# A two-helix minibinder for the small subunit of 3-isopropylmalate dehydratase

The target is the small subunit of bacterial 3-isopropylmalate dehydratase, an enzyme of leucine biosynthesis. The binding site is mostly helical, with a loop at one end, and faces a 63-residue minibinder.

Target sequence: MIVEGSVLAIPRANIDTDQIIPARYLTRIDAAGMGVHLFEGMPDGERLLAQHPGASIVVTGENFGCGSSREHAAWALLDRGFKAVIAPSFARIFHENAYTNALVPVIVPQTIVDGLMSARHIAIDVDGETLRADGGEPIPFGLDALRKHFILGGGFLNYLNAKIPAVRAWEAAR

Starting binder: SALDKMMGLLPKAIKYLFELVRLVKEAKDTGKEKEALKEKNQLKQKVYNYVVQFHEVKEEAKQ

Co-folded model of the target and the binder:
């Protein structure tokens, strides 16, 4: 699985879930229509998105997704067309929501993140756990071994749906 | 056996997955999506917990 695209660089720590998706939009039960509200909680959010049309990779500072536990933050990113976020760290609940929704959460050291802020294009090899900026040298990262299955399955629920035929065969053999 | 325990966990996850799918459809059909969020999150957590348990048992069986 290769996840790739152009970069939206946001060199700021502690981007919280209110900045990602304001609480007033937490009215939907799925991701549909959330992407138009992405980064509305940031003063410059609309301008950043307009300056990087079609970007699918966020490169940002530490503790991304801090604040309240809202899955809508991952949904807003995904519905807008983002495939991955690269940061020095993620807030715990956002990190889990990213995995379960197949928004690829890439952790690399701050010094590497700083270098990636100027990249135009990033390619992420999810299986190989490496990334390349602008066709450069591979940079290793790690994914949680269990939760990597959810990314490769296209999300936690899709992963489970793919198991149904095997479960039905097991039930029928009982 | 470990295989029987593993395979028994996934039917429970699938049961709650179907309940989750029905909840989401009903919420959208009735326009009560905000009201259904808490129950949706609870069902998703149940589904998730069984899938995690499945993987934990699978890893134990490899040892």
């Amino acid at each position: 699985m290769i996840v790739e695209g152009s970069v939206l660089a946001i060199p700021r720590a502690n981007i919280d879930t209110d900045q990602i998706i304001p609480a007033r939009y937490l009215t939907r039960i799925d991701a549909a229509g959330m992407g138009v509200h992405l980064f509305e909680g940031m003063p410059d959010g609309e301008r950043l998105l307009a300056q990087h049309p079609g970007a699918s990779i966020v490169v940002t500072g530490e503790n991304f997704g801090c604040g309240s536990s809202r899955e809508h933050a991952a949904w807003a990113l995904l519905d807008r067309g983002f495939k991955a976020v690269i940061a020095p760290s993620f807030a715990r609940i956002f990190h889990e929501n990213a995995y379960t929704n197949a928004l690829v959460p890439v952790i690399v050291p701050q010094t590497i993140v700083d270098g990636l802020m100027s990249a135009r294009h990033i390619a992420i090899d999810v299986d190989g756990e490496t990334l390349r900026a602008d066709g450069g040298e591979p940079i290793p990262f790690g994914l949680d071994a269990l939760r990597k299955h959810f990314i490769l399955g296209g999300g936690f629920l899709n992963y489970l749906n793919a198991k149904i035929p095997a479960v039905r065969a097991w039930e029928a053999a009982r | 056996s470990a295989l029987d325990k593993m395979m028994g966990l996934l039917p429970k996850a699938i049961k709650y997955l179907f309940e989750l799918v029905r909840l989401v459809k009903e919420a959208k059909d009735t326009g009560k999506e905000k009201e259904a969020l808490k129950e949706k999150n609870q069902l998703k957590q149940k589904v998730y917990n069984y899938v995690v348990q499945f993987h934990e048992v699978k890893e134990e069986a490899k040892q």

Binder helix 1 lies mainly along target residues L157 to E171. Helix 2 runs from the target loop, L26 to D30, past E71 and H72 to a hydrophobic patch around F150 and F156.

All structures are computed, and a model's score, not an experiment, judges each mutation. Every mutant is made from the current lead, initially the starting binder, and compared with it.

## Between the target's loop and H72

Problem: Binder L37 rests against target I29 and H72. What does L37N do?

Solution: Predicted binding is weaker, so the mutation is dropped. Asparagine hydrogen-bonds to the backbone of target R28 but loses both leucine contacts, and binder E33 and K40 also give up contacts. The polar bond apparently cannot replace the hydrophobic packing.

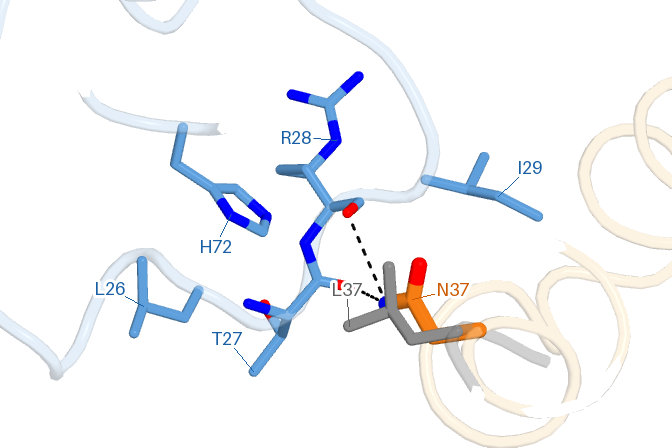
L37N near target R28, I29 and H72, with the old side chain gray, the new one orange and target residues blue. Here and below, any dashes link polar atoms that lie close in one sampled model; the text goes by what most predictions agree on, which may be fewer bonds.

Problem: How does L37S fare, with serine in place of the leucine that touches target I29 and H72?

Solution: This mutant is inferior by the score and is set aside. Serine makes no lasting contact, and binder K40 loses its salt bridge to target E71 and its contact with W75. A small polar group probably leaves this space underfilled.

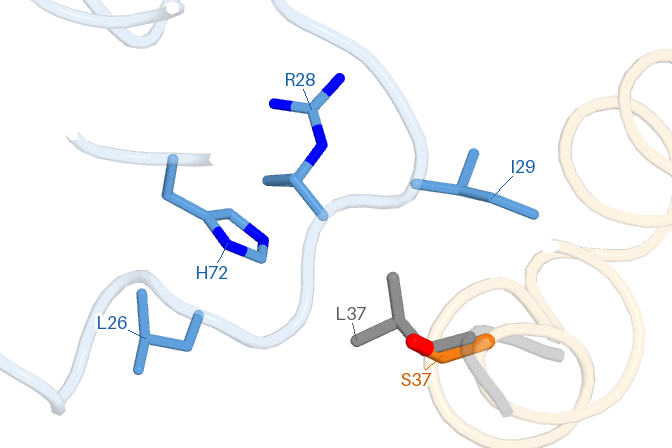
L37S near target L26, R28, I29 and H72.

## The central face and the loop's edge

Problem: Binder L17, in helix 1, leans on target L160. What follows from L17K?

Solution: Predicted binding is stronger, and L17K becomes the current lead. Lysine's carbon chain keeps the L160 contact while its amine hydrogen-bonds to target N161. Binder K44 also gains a hydrogen bond to target T100. Either bond may contribute, though their value could depend on the surrounding residues.

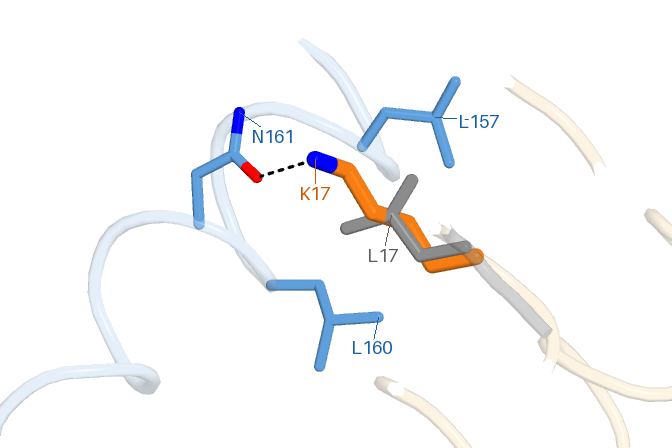
L17K beside target L157, L160 and N161.

Problem: Binder K34 touches target T27, and their backbones share a hydrogen bond. What is the effect of K34V?

Solution: The score is about level, and K34 stays. Valine still touches T27 without the backbone bond, suggesting that neither that bond nor the charge is essential.

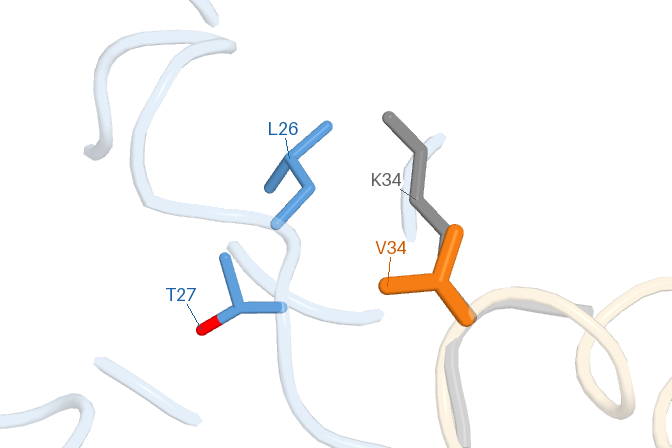
K34V beside target L26 and T27.

Problem: Binder V47, in helix 2, sits against target F156. How does V47A compare?

Solution: It is far superior by the score and joins L17K in the current lead. Alanine still reaches F156. Binder K44 and V51 gain packing against target T100 and Y159, respectively, and K40 bonds to the target I29 backbone, although the K40 salt bridge and binder I14's contact with target L160 disappear. A smaller side chain that favors helices may let helix 2 settle more snugly.

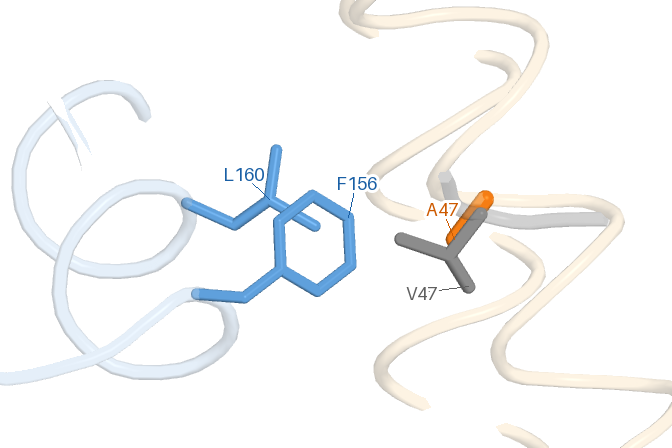
V47A beside target F156 and L160.

Problem: Binder A13 lies against target L160. What happens with A13R?

Solution: Predicted binding is much weaker, so alanine remains. Arginine only grazes target Y159, L160 and K163, while binder D4, M7 and V51 each lose an interaction. The long side chain probably does not fit and disturbs the seating of the helices.

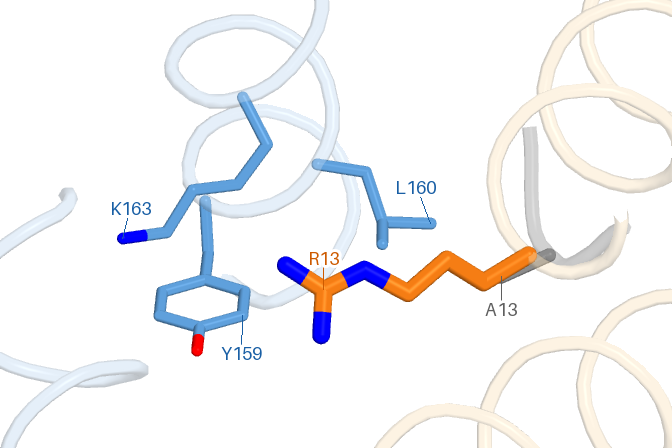
A13R near target Y159, L160 and K163.

## Along binder helix 2

Problem: Binder L37 still spans target I29 and H72. What does L37F bring?

Solution: Predicted binding is essentially unchanged, and leucine is kept. The ring touches H72 and target W75, giving up I29. Alongside the asparagine and serine results, this suggests that hydrophobic bulk matters more here than exact shape.

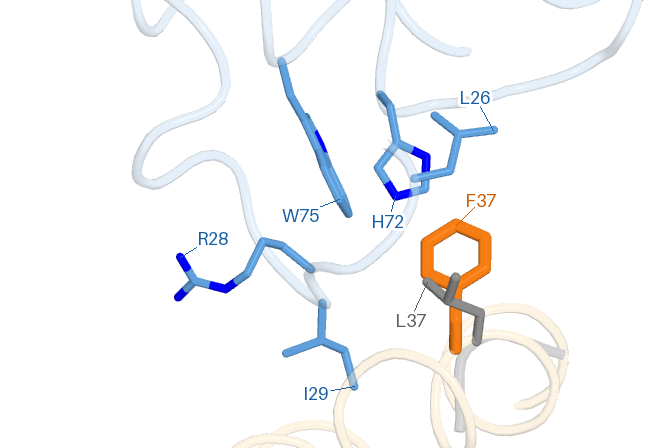
L37F near target I29, H72 and W75.

Problem: Binder E56 has no persistent contact with the target. How does E56Q score?

Solution: About the same, so it is not adopted. Glutamine makes no steady contact either, which probably explains why removing the charge matters little.

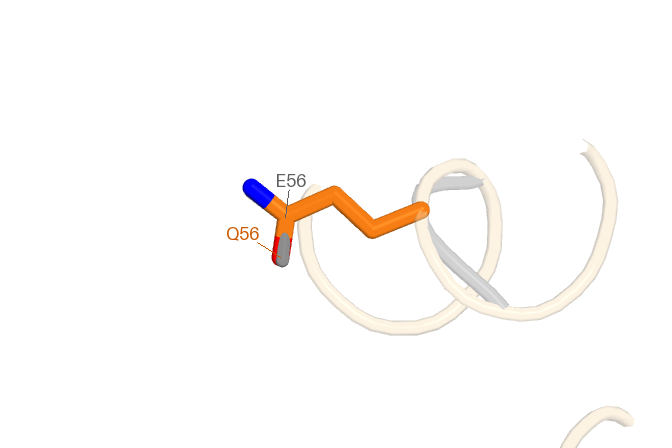
E56Q, with no target residue close enough to be drawn.

Problem: Binder H55 touches target L146 and H149 and hydrogen-bonds to Y159. What results from H55D?

Solution: The score hardly moves, and histidine stays. Aspartate retains only the L146 contact. The other interactions may be dispensable, or offset by new contacts from binder K17 and K44 to target L157 and E71, respectively.

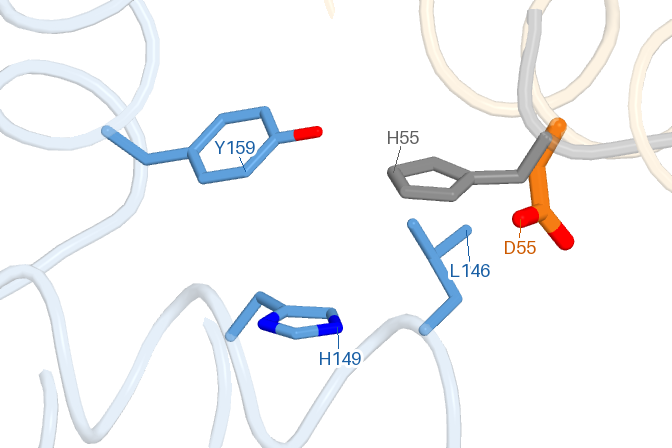
H55D near target L146, H149 and Y159.

## The two ends of the interface

Problem: Binder P11, within helix 1, contacts target V167. What does P11A change?

Solution: Predicted binding strengthens, and the current lead becomes P11A+L17K+V47A. Alanine merely brushes target V167 and E171, while binder I14 gains a contact with target K163. Proline lacks the backbone NH that helical hydrogen bonding needs, so the benefit plausibly comes from a more regular helix.

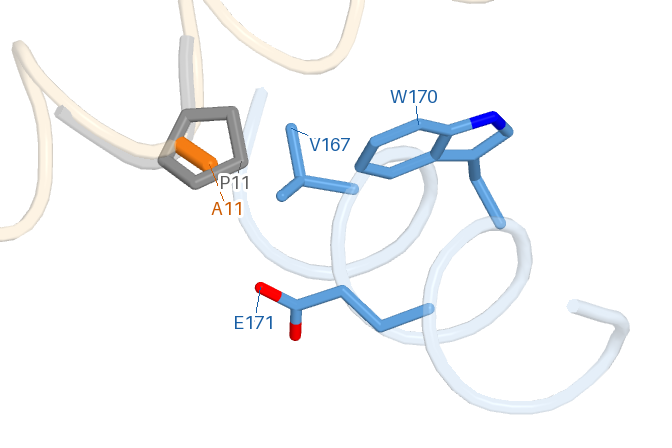
P11A near target V167, W170 and E171.

Problem: Binder A11 only skims target V167 and E171. How does A11V perform?

Solution: The two score similarly, and alanine is retained. Valine makes only glancing contact with target V167, W170 and E171. This fits the idea that removing proline matters more than packing at this position.

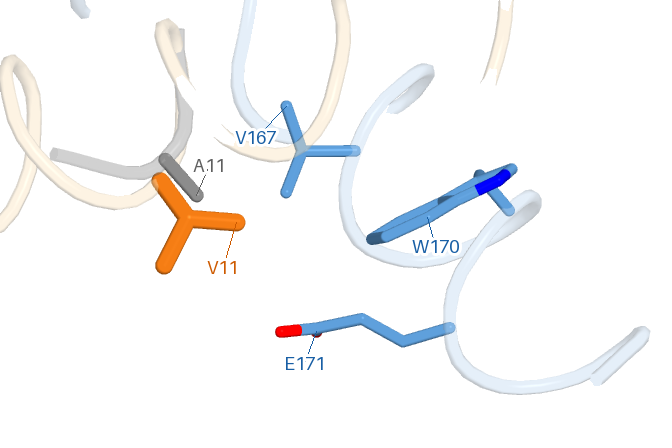
A11V near target V167, W170 and E171.

Problem: Binder E33 touches target R28 and I29, forms a salt bridge with R28 and hydrogen-bonds to the I29 backbone, but sits near the like-charged target D30. What comes of E33H?

Solution: Predicted binding holds steady, and E33 stays. Histidine keeps the packing and the hydrogen bond. Losing the salt bridge may be balanced by relief of the repulsion from D30.

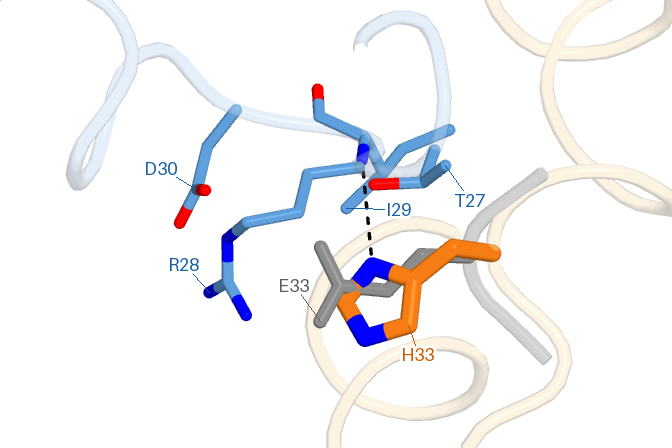
E33H beside target T27, R28, I29 and D30.

Problem: Binder A13 places its methyl group on target L160. What is the result of A13L?

Solution: The mutant is far inferior by the score and is discarded. Leucine touches L160, but binder I14 loses target K163, and binder Y48 loses its packing against target T100 and F156. Even uncharged bulk seems to push neighboring contacts apart.

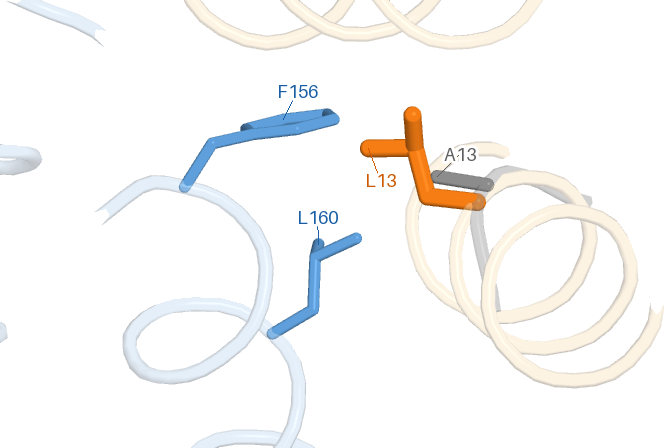
A13L near target F156 and L160.

Problem: Binder K34 meets target T27 through packing and a backbone hydrogen bond. How does K34R compare?

Solution: There is no clear change in the score, so lysine remains. Like valine, arginine keeps the packing without the backbone bond. This peripheral position appears tolerant.

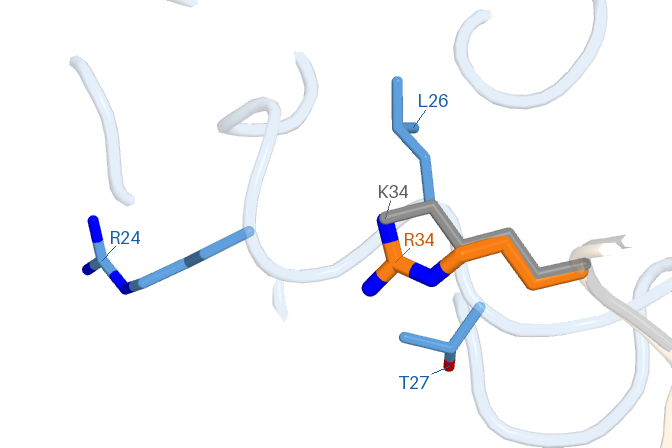
K34R near target R24, L26 and T27.

## Binder helix 1 against the target's C-terminal stretch

Problem: Binder M7 nestles against target A166, V167 and W170. What does M7F do?

Solution: Predicted binding is comparable, and methionine is kept. Phenylalanine covers the same residues, so either large nonpolar side chain seems to serve.

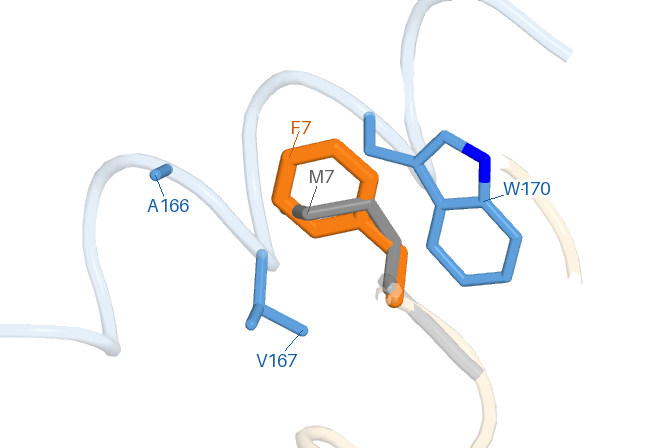
M7F beside target A166, V167 and W170.

Problem: Binder L10 contacts target K163 and V167. What is the effect of L10I?

Solution: The score stays about even, and L10 remains. Isoleucine keeps both contacts and adds target L160, but binder V51 loses L160 and binder D4 loses its packing against target W170. These shifts may cancel.

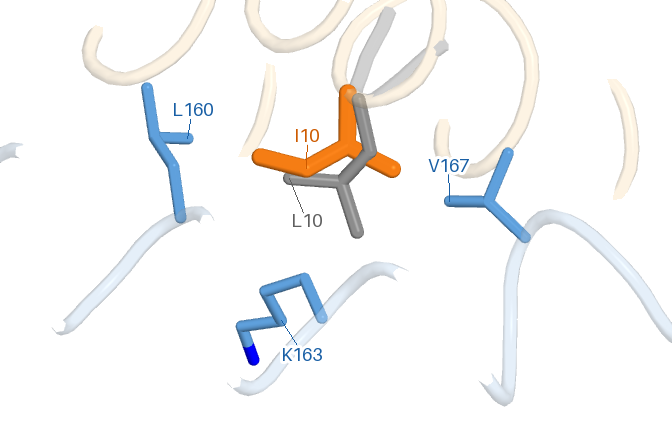
L10I beside target L160, K163 and V167.

Problem: Binder F18 rests on target I164. What happens with F18A?

Solution: Predicted binding is little changed, and the mutation is not carried forward. Alanine has no stable target contact, so the ring probably contributes little, perhaps because binder I14 also covers I164.

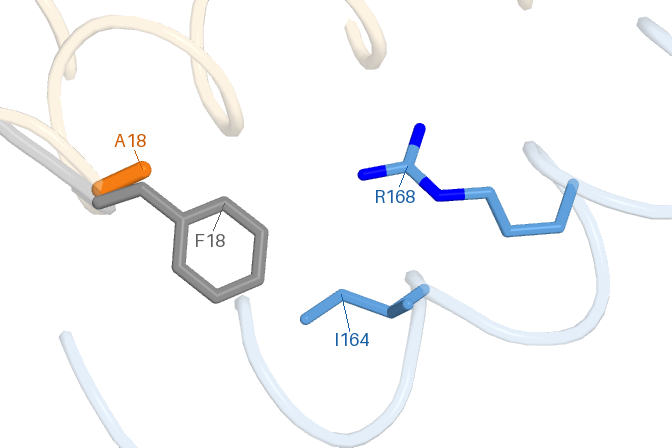
F18A near target I164 and R168.

Problem: Binder A13 faces and touches target L160. How does A13D fare?

Solution: Predicted binding is far weaker, and A13 stays. Aspartate still touches L160 and no contacts are lost elsewhere, so contacts alone do not explain the drop. All three replacements exceed alanine in size, suggesting a tight space, and burying a charge against leucine may add a further cost.

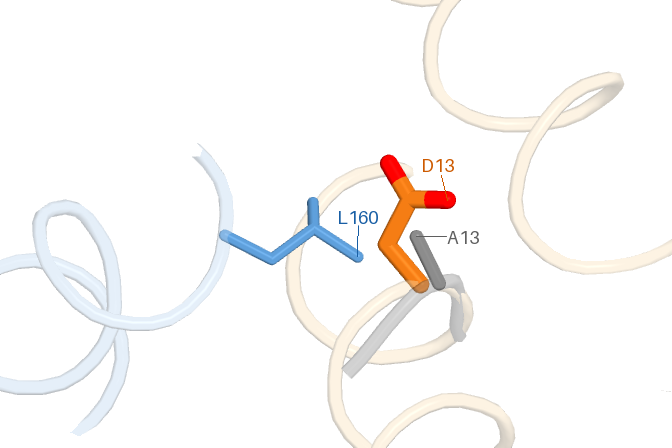
A13D beside target L160.

Problem: Binder K17 lies along target L160 and hydrogen-bonds to N161. What does the reversion K17L do?

Solution: The score is much the same, and lysine is retained. Leucine touches both residues without the hydrogen bond. Binder I14 and L20 gain contacts, while K44 and V51 lose some. Lysine's earlier advantage thus seems to depend on context, as it is not evident with alanines at binder positions 11 and 47.

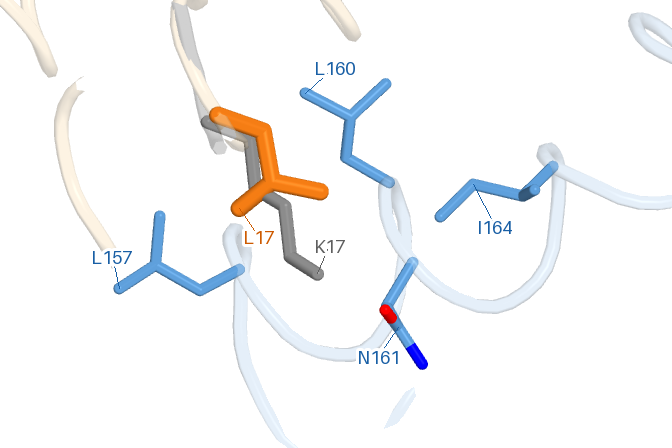
K17L beside target L157, L160, N161 and I164.

## What this target wants from a binder

The best design is P11A+L17K+V47A. It is far superior to the starting binder by the score, and its interface is predicted with confidence.

Final binder: SALDKMMGLLAKAIKYKFELVRLVKEAKDTGKEKEALKEKNQLKQKAYNYVVQFHEVKEEAKQ

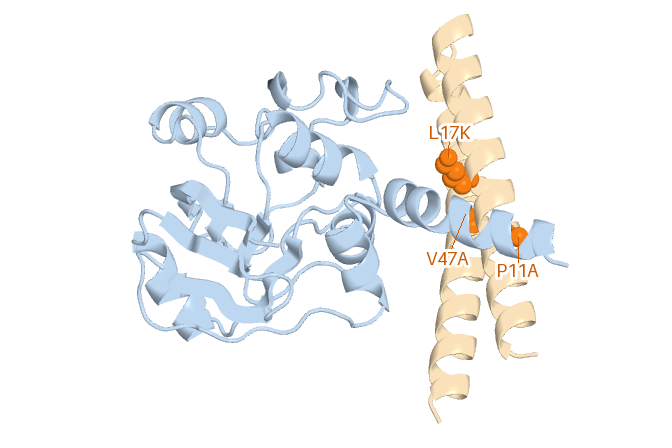
The final complex, with the target pale blue, the binder pale orange and the side chains that differ from the start as orange spheres.

The predictions favor small side chains at the hydrophobic center, with alanine at binder position 13 against target L160 and at 47 against target F156. They favor a large hydrophobic residue, leucine or phenylalanine, at binder position 37 near target H72, and alanine over proline at 11, where valine also serves. At binder position 7, methionine or phenylalanine covers target V167 and W170. At 17, lysine or leucine can lie along target L160.

In the modelled complex, binder I14, Y48 and V51 supply much of the remaining packing. Y48 also hydrogen-bonds to target E96 and R147, K40 to the target I29 backbone, and K44 forms a salt bridge with target E71. None of these binder residues is mutated here, so their importance is inferred from structure alone. Binder positions 10, 18, 33, 34, 55 and 56 tolerate the substitutions tried.

Above all, the predictions argue against larger or charged residues at binder position 13. They also disfavor small polar residues at 37, valine at 47 and a proline interrupting helix 1.